Engineer: The target is the flagellar secretion chaperone FliS from Oceanospirillaceae: MNNAQGSKAYQQINIASEVENASPHRLVSMLFEGAIRQLAIAKGAIERQDTASKGTAISKTIAIIGELEGSLQDKETNEVSGNLSRLYDYMIRTLSQANIDSSTEKLNEVGLLIIEIKSGWDAIPEDQRNPPRPAEAQAGSAAEGS

The starting design is a 63-residue minibinder: SSNSALVEALLEEYEALARYPPYAEALREARRRFRERGDPDDEDDLIDFALDFLREVRRRRRR

Structure prediction before any mutation:
Amino acid sequence: MNNAQGSKAYQQINIASEVENASPHRLVSMLFEGAIRQLAIAKGAIERQDTASKGTAISKTIAIIGELEGSLQDKETNEVSGNLSRLYDYMIRTLSQANIDSSTEKLNEVGLLIIEIKSGWDAIPEDQRNPPRPAEAQAGSAAEGS
Amino acid sequence: SSNSALVEALLEEYEALARYPPYAEALREARRRFRERGDPDDEDDLIDFALDFLREVRRRRRR
């Protein structure tokens, strides 16, 4: 109770440091994490019959996946990019249908696909990433405990 | 399919993003907008920053 304001201050410092130091690889990883979180929120909203929260969470997930798809290059000439684009399209269509029929099963299906994609993304060796993970963000949060 | 094939696909996506010439400018603009919005509250602000970056890349990319 006494540290509620301190905990928020640490969170704000961590977020700001992450923004200043995040690599493109880390930014994409954060988007996968955000999508997974929004799917969990949508499932909880369906269980509570909270239609507004369900719609909001599903819409946020669709927005994330749409931006990831839009970032792909050479989708028509590169077989790998084309396959990933079709997978993202499938996820968006499935999420739209899950919103219509309030289907937690469809949300779970998309969630498993996102987890698999994220697992592959995070498995990229660090020597094939541009900048390393921001150590300054962690050090900044520890140093800025004021 | 195997993790190897998926990792290869994601590496190609990452390399395309990293090689896109104005990504550094898109990142600077996203950081500038983030700093101008005031103090961040939670991880949703991080997500908005990451989305803003991708949108800036798309805006600057010719299709």

Where does it sit?

Analyst: Binder helix 1 lies against target V80, I117 and W121, helix 2 meets target V19 and E20, and helix 3 covers a hydrophobic patch around target L27, L31 and I64, flanked by R37 and E67. All structures and outcomes here come from computed predictions of the interface, with no affinity measured. Each candidate is compared with the parent, the best design so far.

Engineer: What does L17I/Y20G/D42T do?

Analyst: It ranks far better and becomes the parent. In helix 1, L17 only grazes target P24 and V28, whereas I17 rests against target S71. In the loops, G20 gives up a faint contact with target Q73, and T42 stays peripheral. Binder E13 also gains packing and a hydrogen bond with target Y88. Helix 1 may be seating better, though no single replacement can take the credit.

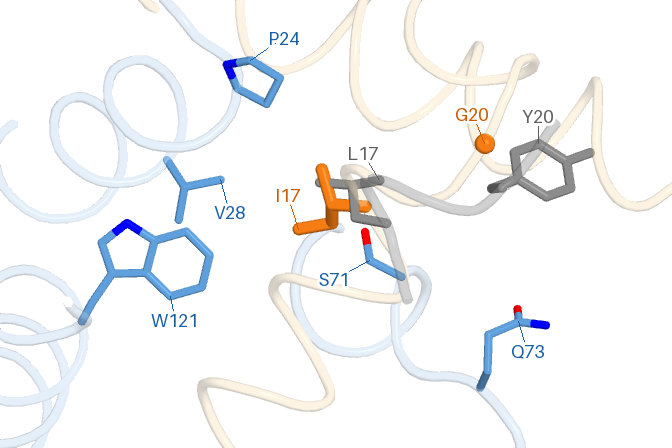
L17I and Y20G near target P24, V28, S71 and Q73, with old side chains gray, new ones orange and target residues blue. These views use one predicted model apiece and draw its polar contacts as dashes; the text follows the consensus of the predictions, so the two can differ.

Engineer: How about A9Y/L51V?

Analyst: Predicted binding is greatly reduced. In helix 1, Y9 keeps alanine's contacts with target V80 and L84 and reaches L72, Q73, N78 and S81 too. In helix 3, however, the shorter V51 loses target L31 and I64, retaining only E67. The added contacts may not repay that lost hydrophobic packing, or tyrosine may displace helix 1.

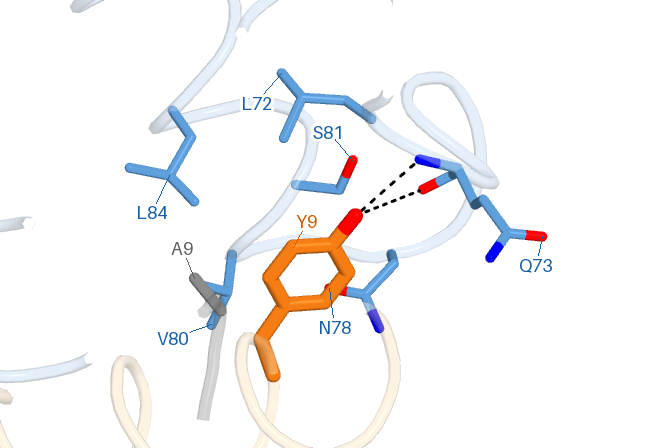
A9Y among target L72, Q73, N78, V80, S81 and L84.

Engineer: And F53L/R55E/R61K?

Analyst: It ranks far lower. In the parent's helix 3, F53 covers target P24 and L27, R55 forms a salt bridge with target E67, and R61 meets target Q73. The candidate cannot be placed reliably, so its contacts are unknown. Repulsion between the new glutamate and target E67 is one plausible cause.

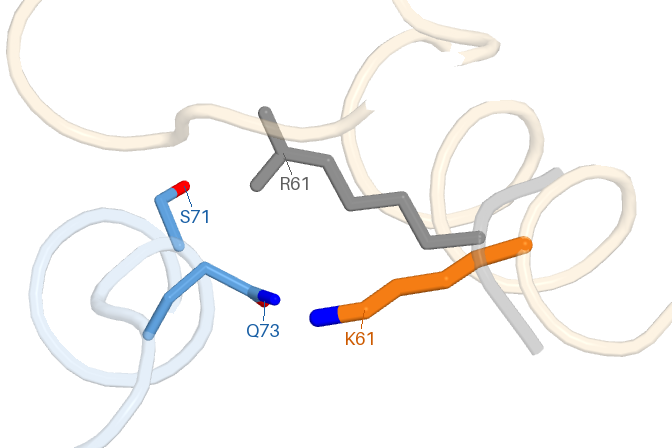
R61K near target S71 and Q73, with the candidate laid onto the parent's pose.

Engineer: How does L6I/I17A/P40Y turn out?

Analyst: The modelled interaction gets far weaker. In helix 1, I6 keeps target I117 but loses E116, and the small A17 leaves target S71, only brushing Q73. Loop residue Y40 gains target I15 and A16, while binder E13 loses its hold on target Y88. A looser fit of helix 1 may outweigh the new loop contacts.

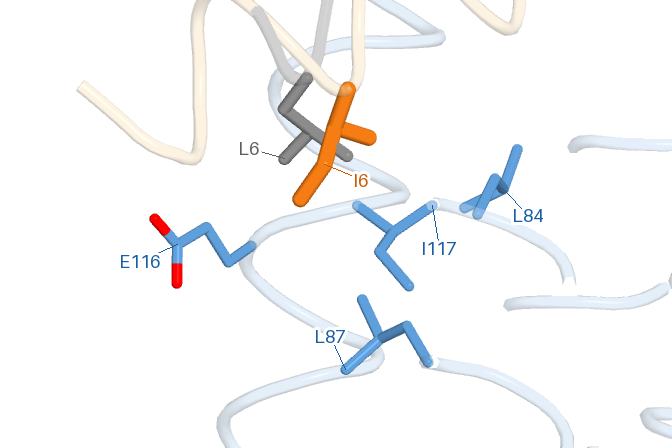
L6I near target L84, L87, E116 and I117.

Engineer: What happens with S2P/E13M?

Analyst: Predicted binding is essentially unchanged, and the parent stays. Binder position 2 makes no lasting contact either way. M13 fits against target L68, L72, Y88 and W121 as glutamate does, without the hydrogen bond to Y88. That suggests the bond is dispensable when a flexible side chain fills the same space.

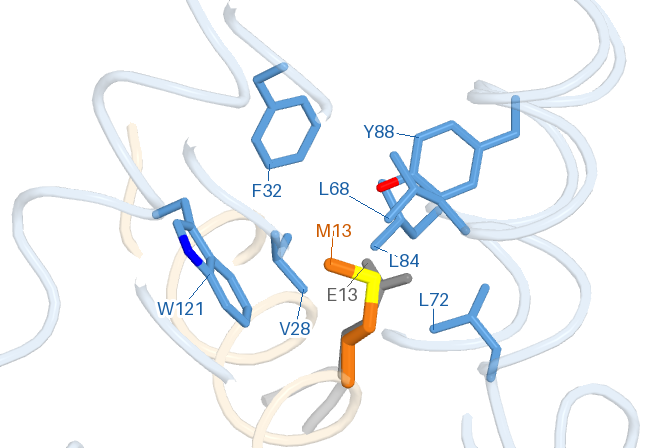
E13M among target L68, L72, Y88 and W121.

Engineer: Where does E43L/F49M/R55L land?

Analyst: It ranks far worse, with no dependable placement on FliS. In the parent, E43 and R55 pair with target R37 and E67, while F49 lies against target V19 and L27. Leucines cannot form those salt bridges and methionine lacks the ring, so any of these helix 3 losses could contribute.

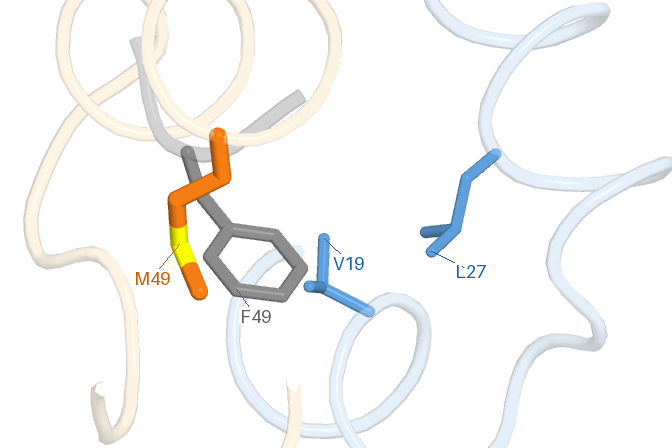
F49M beside target V19 and L27.

Engineer: What about N3S/L10M/E13F?

Analyst: The modelled interaction gets much weaker. In helix 1, S3 drops a marginal contact with target E116. M10 keeps leucine's partners, target I117, G120 and W121, and adds L84 and I124. F13 gains target L84 but loses Y88 altogether. A rigid ring may suit that pocket less than a flexible chain, though its effect is not isolated.

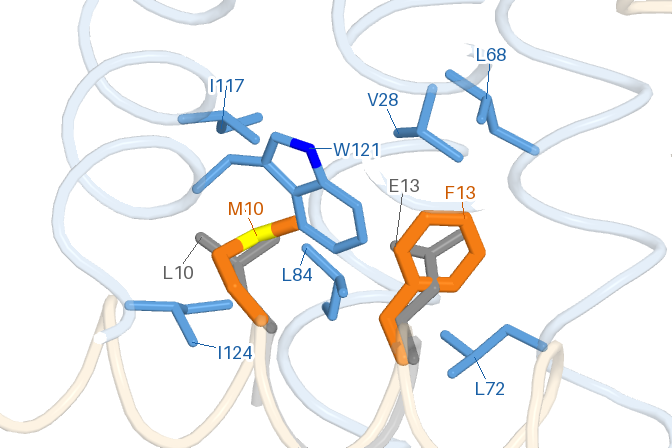
E13F and L10M near target L68, L72, L84, I117 and W121.

Engineer: How does D41Q/R58Q fare?

Analyst: It ranks about level and is not kept. Binder loop residue 41 goes from resting on target Q12 to skimming Q12 and I15. In helix 3, Q58 trades the salt bridge with target E67 for a hydrogen bond and still meets target G70. A neutral polar partner seems adequate here.

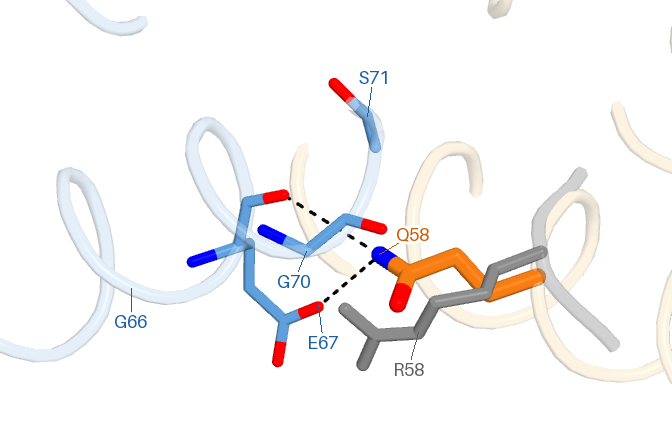
R58Q beside target G66, E67, G70 and S71.

Engineer: And A16I/R55F?

Analyst: Predicted binding is sharply reduced. I16 touches target Q73 as alanine does, but F55 loses the salt bridge and hardly reaches target E67. Binder E13 also parts from target Y88. An aromatic ring is a poor substitute for a positive charge beside a carboxylate, which may explain part of the drop.

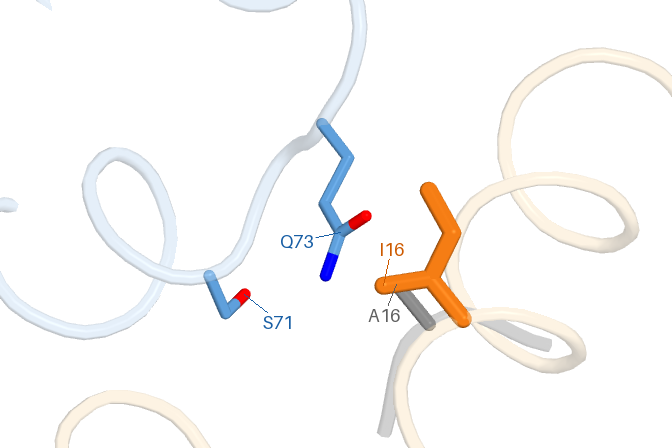
A16I next to target S71 and Q73.

Engineer: What comes of E15P/R35I/I47V?

Analyst: It ranks far lower. Binder position 15 remains marginal to the interface, but proline could distort helix 1, and binder E13 loses target Y88. In helix 2, I35 forfeits the salt bridge to target E20. In helix 3, V47 keeps target I64 but no longer reaches L31. Each replacement has a plausible cost.

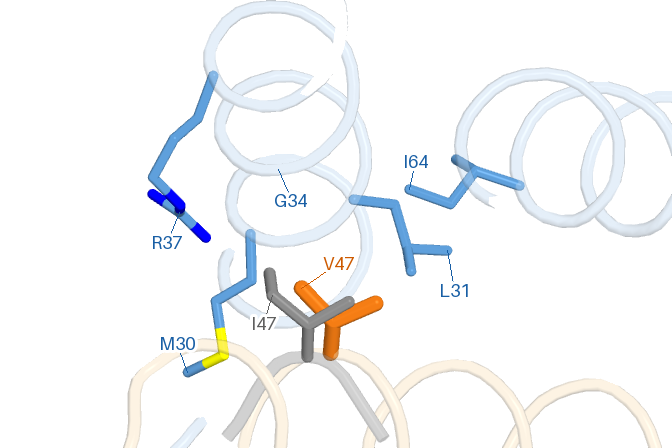
I47V among target M30, L31, G34, R37 and I64.

Engineer: How about E43I/L46V/R55H?

Analyst: The modelled interaction gets weaker. Along helix 3, I43 leans on target R37 without glutamate's salt bridge, V46 keeps target M30 while exchanging E18 for I15, and H55 only brushes target E67. Nonpolar contact may be too little to replace the charge pairs.

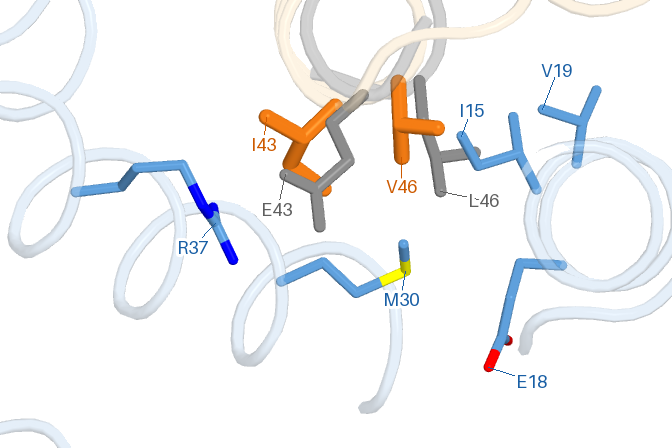
L46V and E43I near target I15, E18, M30 and R37.

Engineer: What does E13A/L46H give?

Analyst: A far worse ranking. A13 makes a backbone hydrogen bond with target Q73 but vacates the pocket formed by target L68, L72, Y88 and W121. The more polar H46 retains target M30 and loses E18. Binder Y14 also leaves target H25 and R129, so emptying the pocket may shift helix 1.

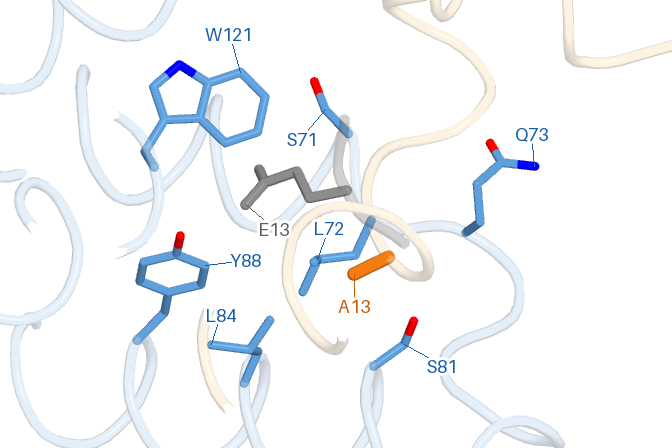
E13A near target L72, Q73, Y88 and W121.

Engineer: And L10A/F49M?

Analyst: Predicted binding is much reduced. Binder L10 lies against target I117, G120 and W121, whereas A10 meets only target L84. M49 holds on to target V19 but loses L27. Helices 1 and 3 both give up hydrophobic coverage, a likely cause that cannot be divided between them.

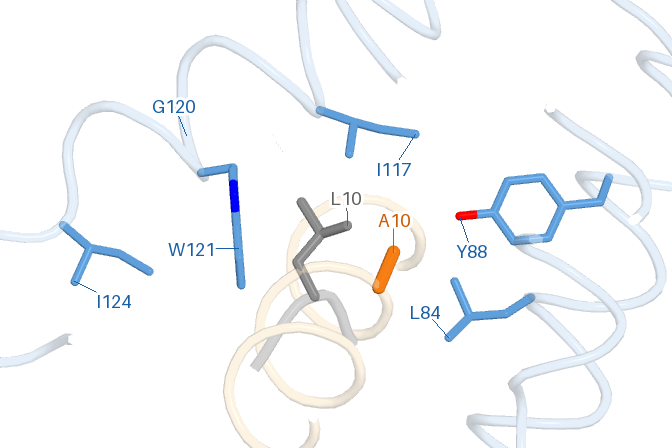
L10A among target L84, I117, G120 and W121.

Engineer: What happens with A16L/F49W?

Analyst: This candidate ranks far worse. L16 still meets target Q73, and W49 still covers target V19 and L27. Elsewhere, binder E13 loses its packing against target Y88, and binder D41 leaves target Q12. Extra bulk might disturb the fit, but the contacts do not explain so large a drop.

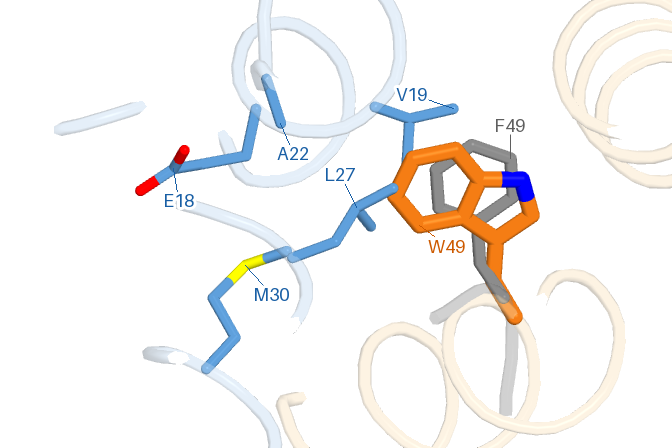
F49W beside target E18, V19, A22, L27 and M30.

Engineer: How does E15R/I17L compare?

Analyst: It ranks lower. Binder position 15 swaps a glancing contact with target N130 for one with Q128. Restoring L17 loses target S71 and leaves a faint touch on V28, while binder E13 separates from target Y88. This mirrors the first candidate and suggests that I17 helps position helix 1, although R15 may contribute.

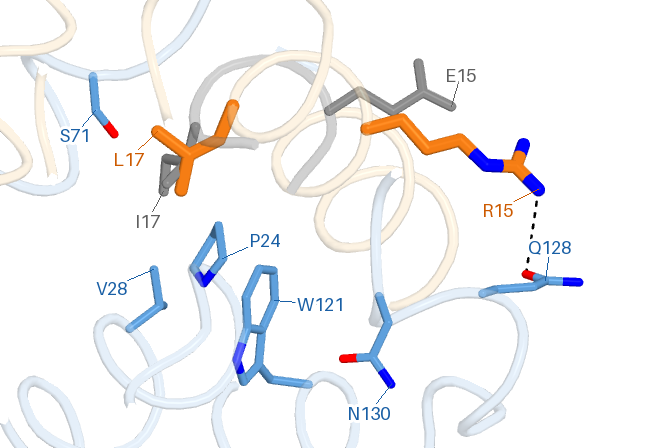
I17L and E15R near target V28, S71, Q128 and N130.

Engineer: What about A18T/A24R?

Analyst: Predicted binding is improved, and this becomes the parent. In helix 1, T18 settles against target P24, which alanine scarcely reaches. Position 24 in helix 2 has no persistent target contact before or after. Binder V7, L10 and P40 gain target G120, L84 and I15, respectively. Threonine plausibly fills a small gap, but arginine could act indirectly.

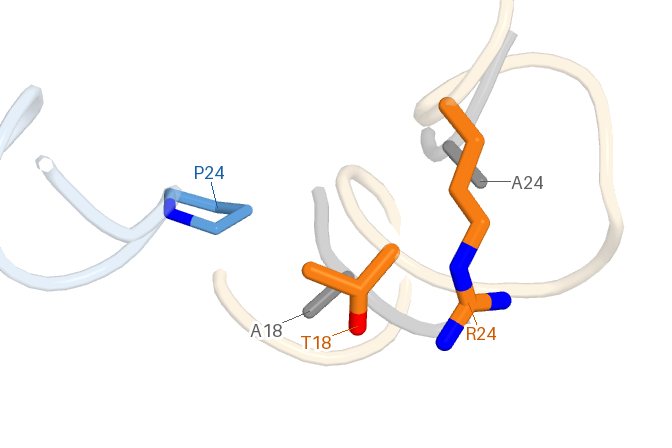
A18T and A24R with target P24.

Engineer: And E13Q/A16Q/A50G on that parent?

Analyst: It ranks about the same and is not carried forward. Q13 keeps target L72 and Y88 and adds hydrogen bonds to target S71 and the L68 backbone. Q16 adds bonds to target S81 and the Q73 backbone. G50 largely withdraws from target L27 and L31. Gains and losses may cancel, or each may simply be small.

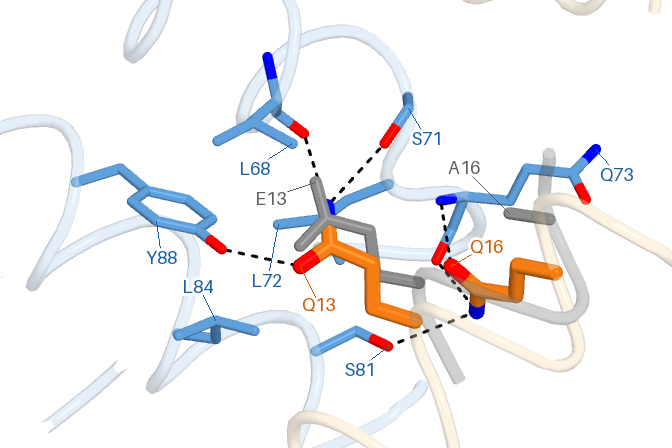
E13Q and A16Q near target L68, S71, Q73, S81 and Y88.

Engineer: What does A50G/R62A do?

Analyst: Predicted binding is about unchanged, so the parent stays. G50 again loosens helix 3's contact with target L27 and L31, while binder position 62 has no stable target partner in either form. The alanine methyl at 50 appears to matter little, which suggests that the glutamines' extra hydrogen bonds add little too.

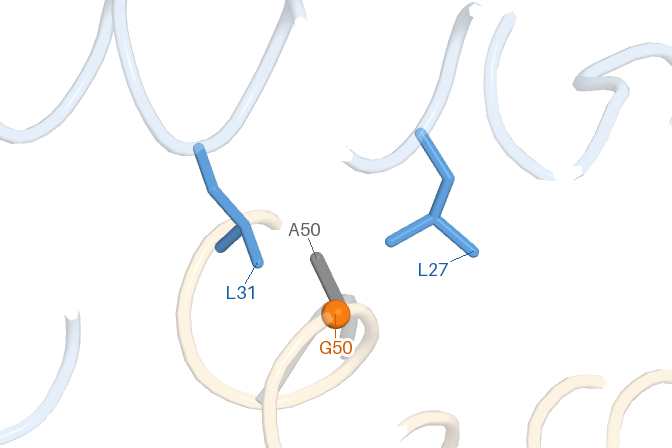
A50G beside target L27 and L31.

Engineer: Which design is best overall?

Analyst: The one carrying L17I/A18T/Y20G/A24R/D42T, which ranks far better than the start and has a confidently predicted interface: SSNSALVEALLEEYEAITRGPPYREALREARRRFRERGDPDTEDDLIDFALDFLREVRRRRRR

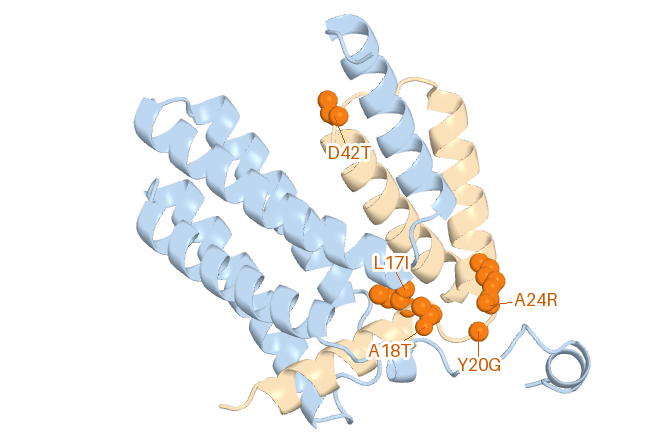
The final complex, with the target pale blue, the binder pale orange and side chains that differ from the start as orange spheres.

Engineer: What does FliS want from a binder?

Analyst: On helix 1, the predictions favor leucine at 10 against target I117 and W121, and a long, flexible side chain at 13 reaching target Y88, whether glutamate, glutamine or methionine. They also favor the branched I17 and T18, beside target S71 and P24.

On helix 3, they favor hydrophobic L46, I47, F49 and L51 over the surface running from target I15 through L27 and L31 to I64. Around it, binder R35, E43 and R55 complement target E20, R37 and E67. Every candidate replacing R55 ranks lower, whereas binder Q58 and G50 are tolerated.

They disfavor shortening those hydrophobic side chains, removing those charge pairs, putting alanine or phenylalanine at 13, exchanging F49 for methionine or tryptophan, and placing proline inside helix 1. Since the replacements come in groups, each of these preferences remains an inference.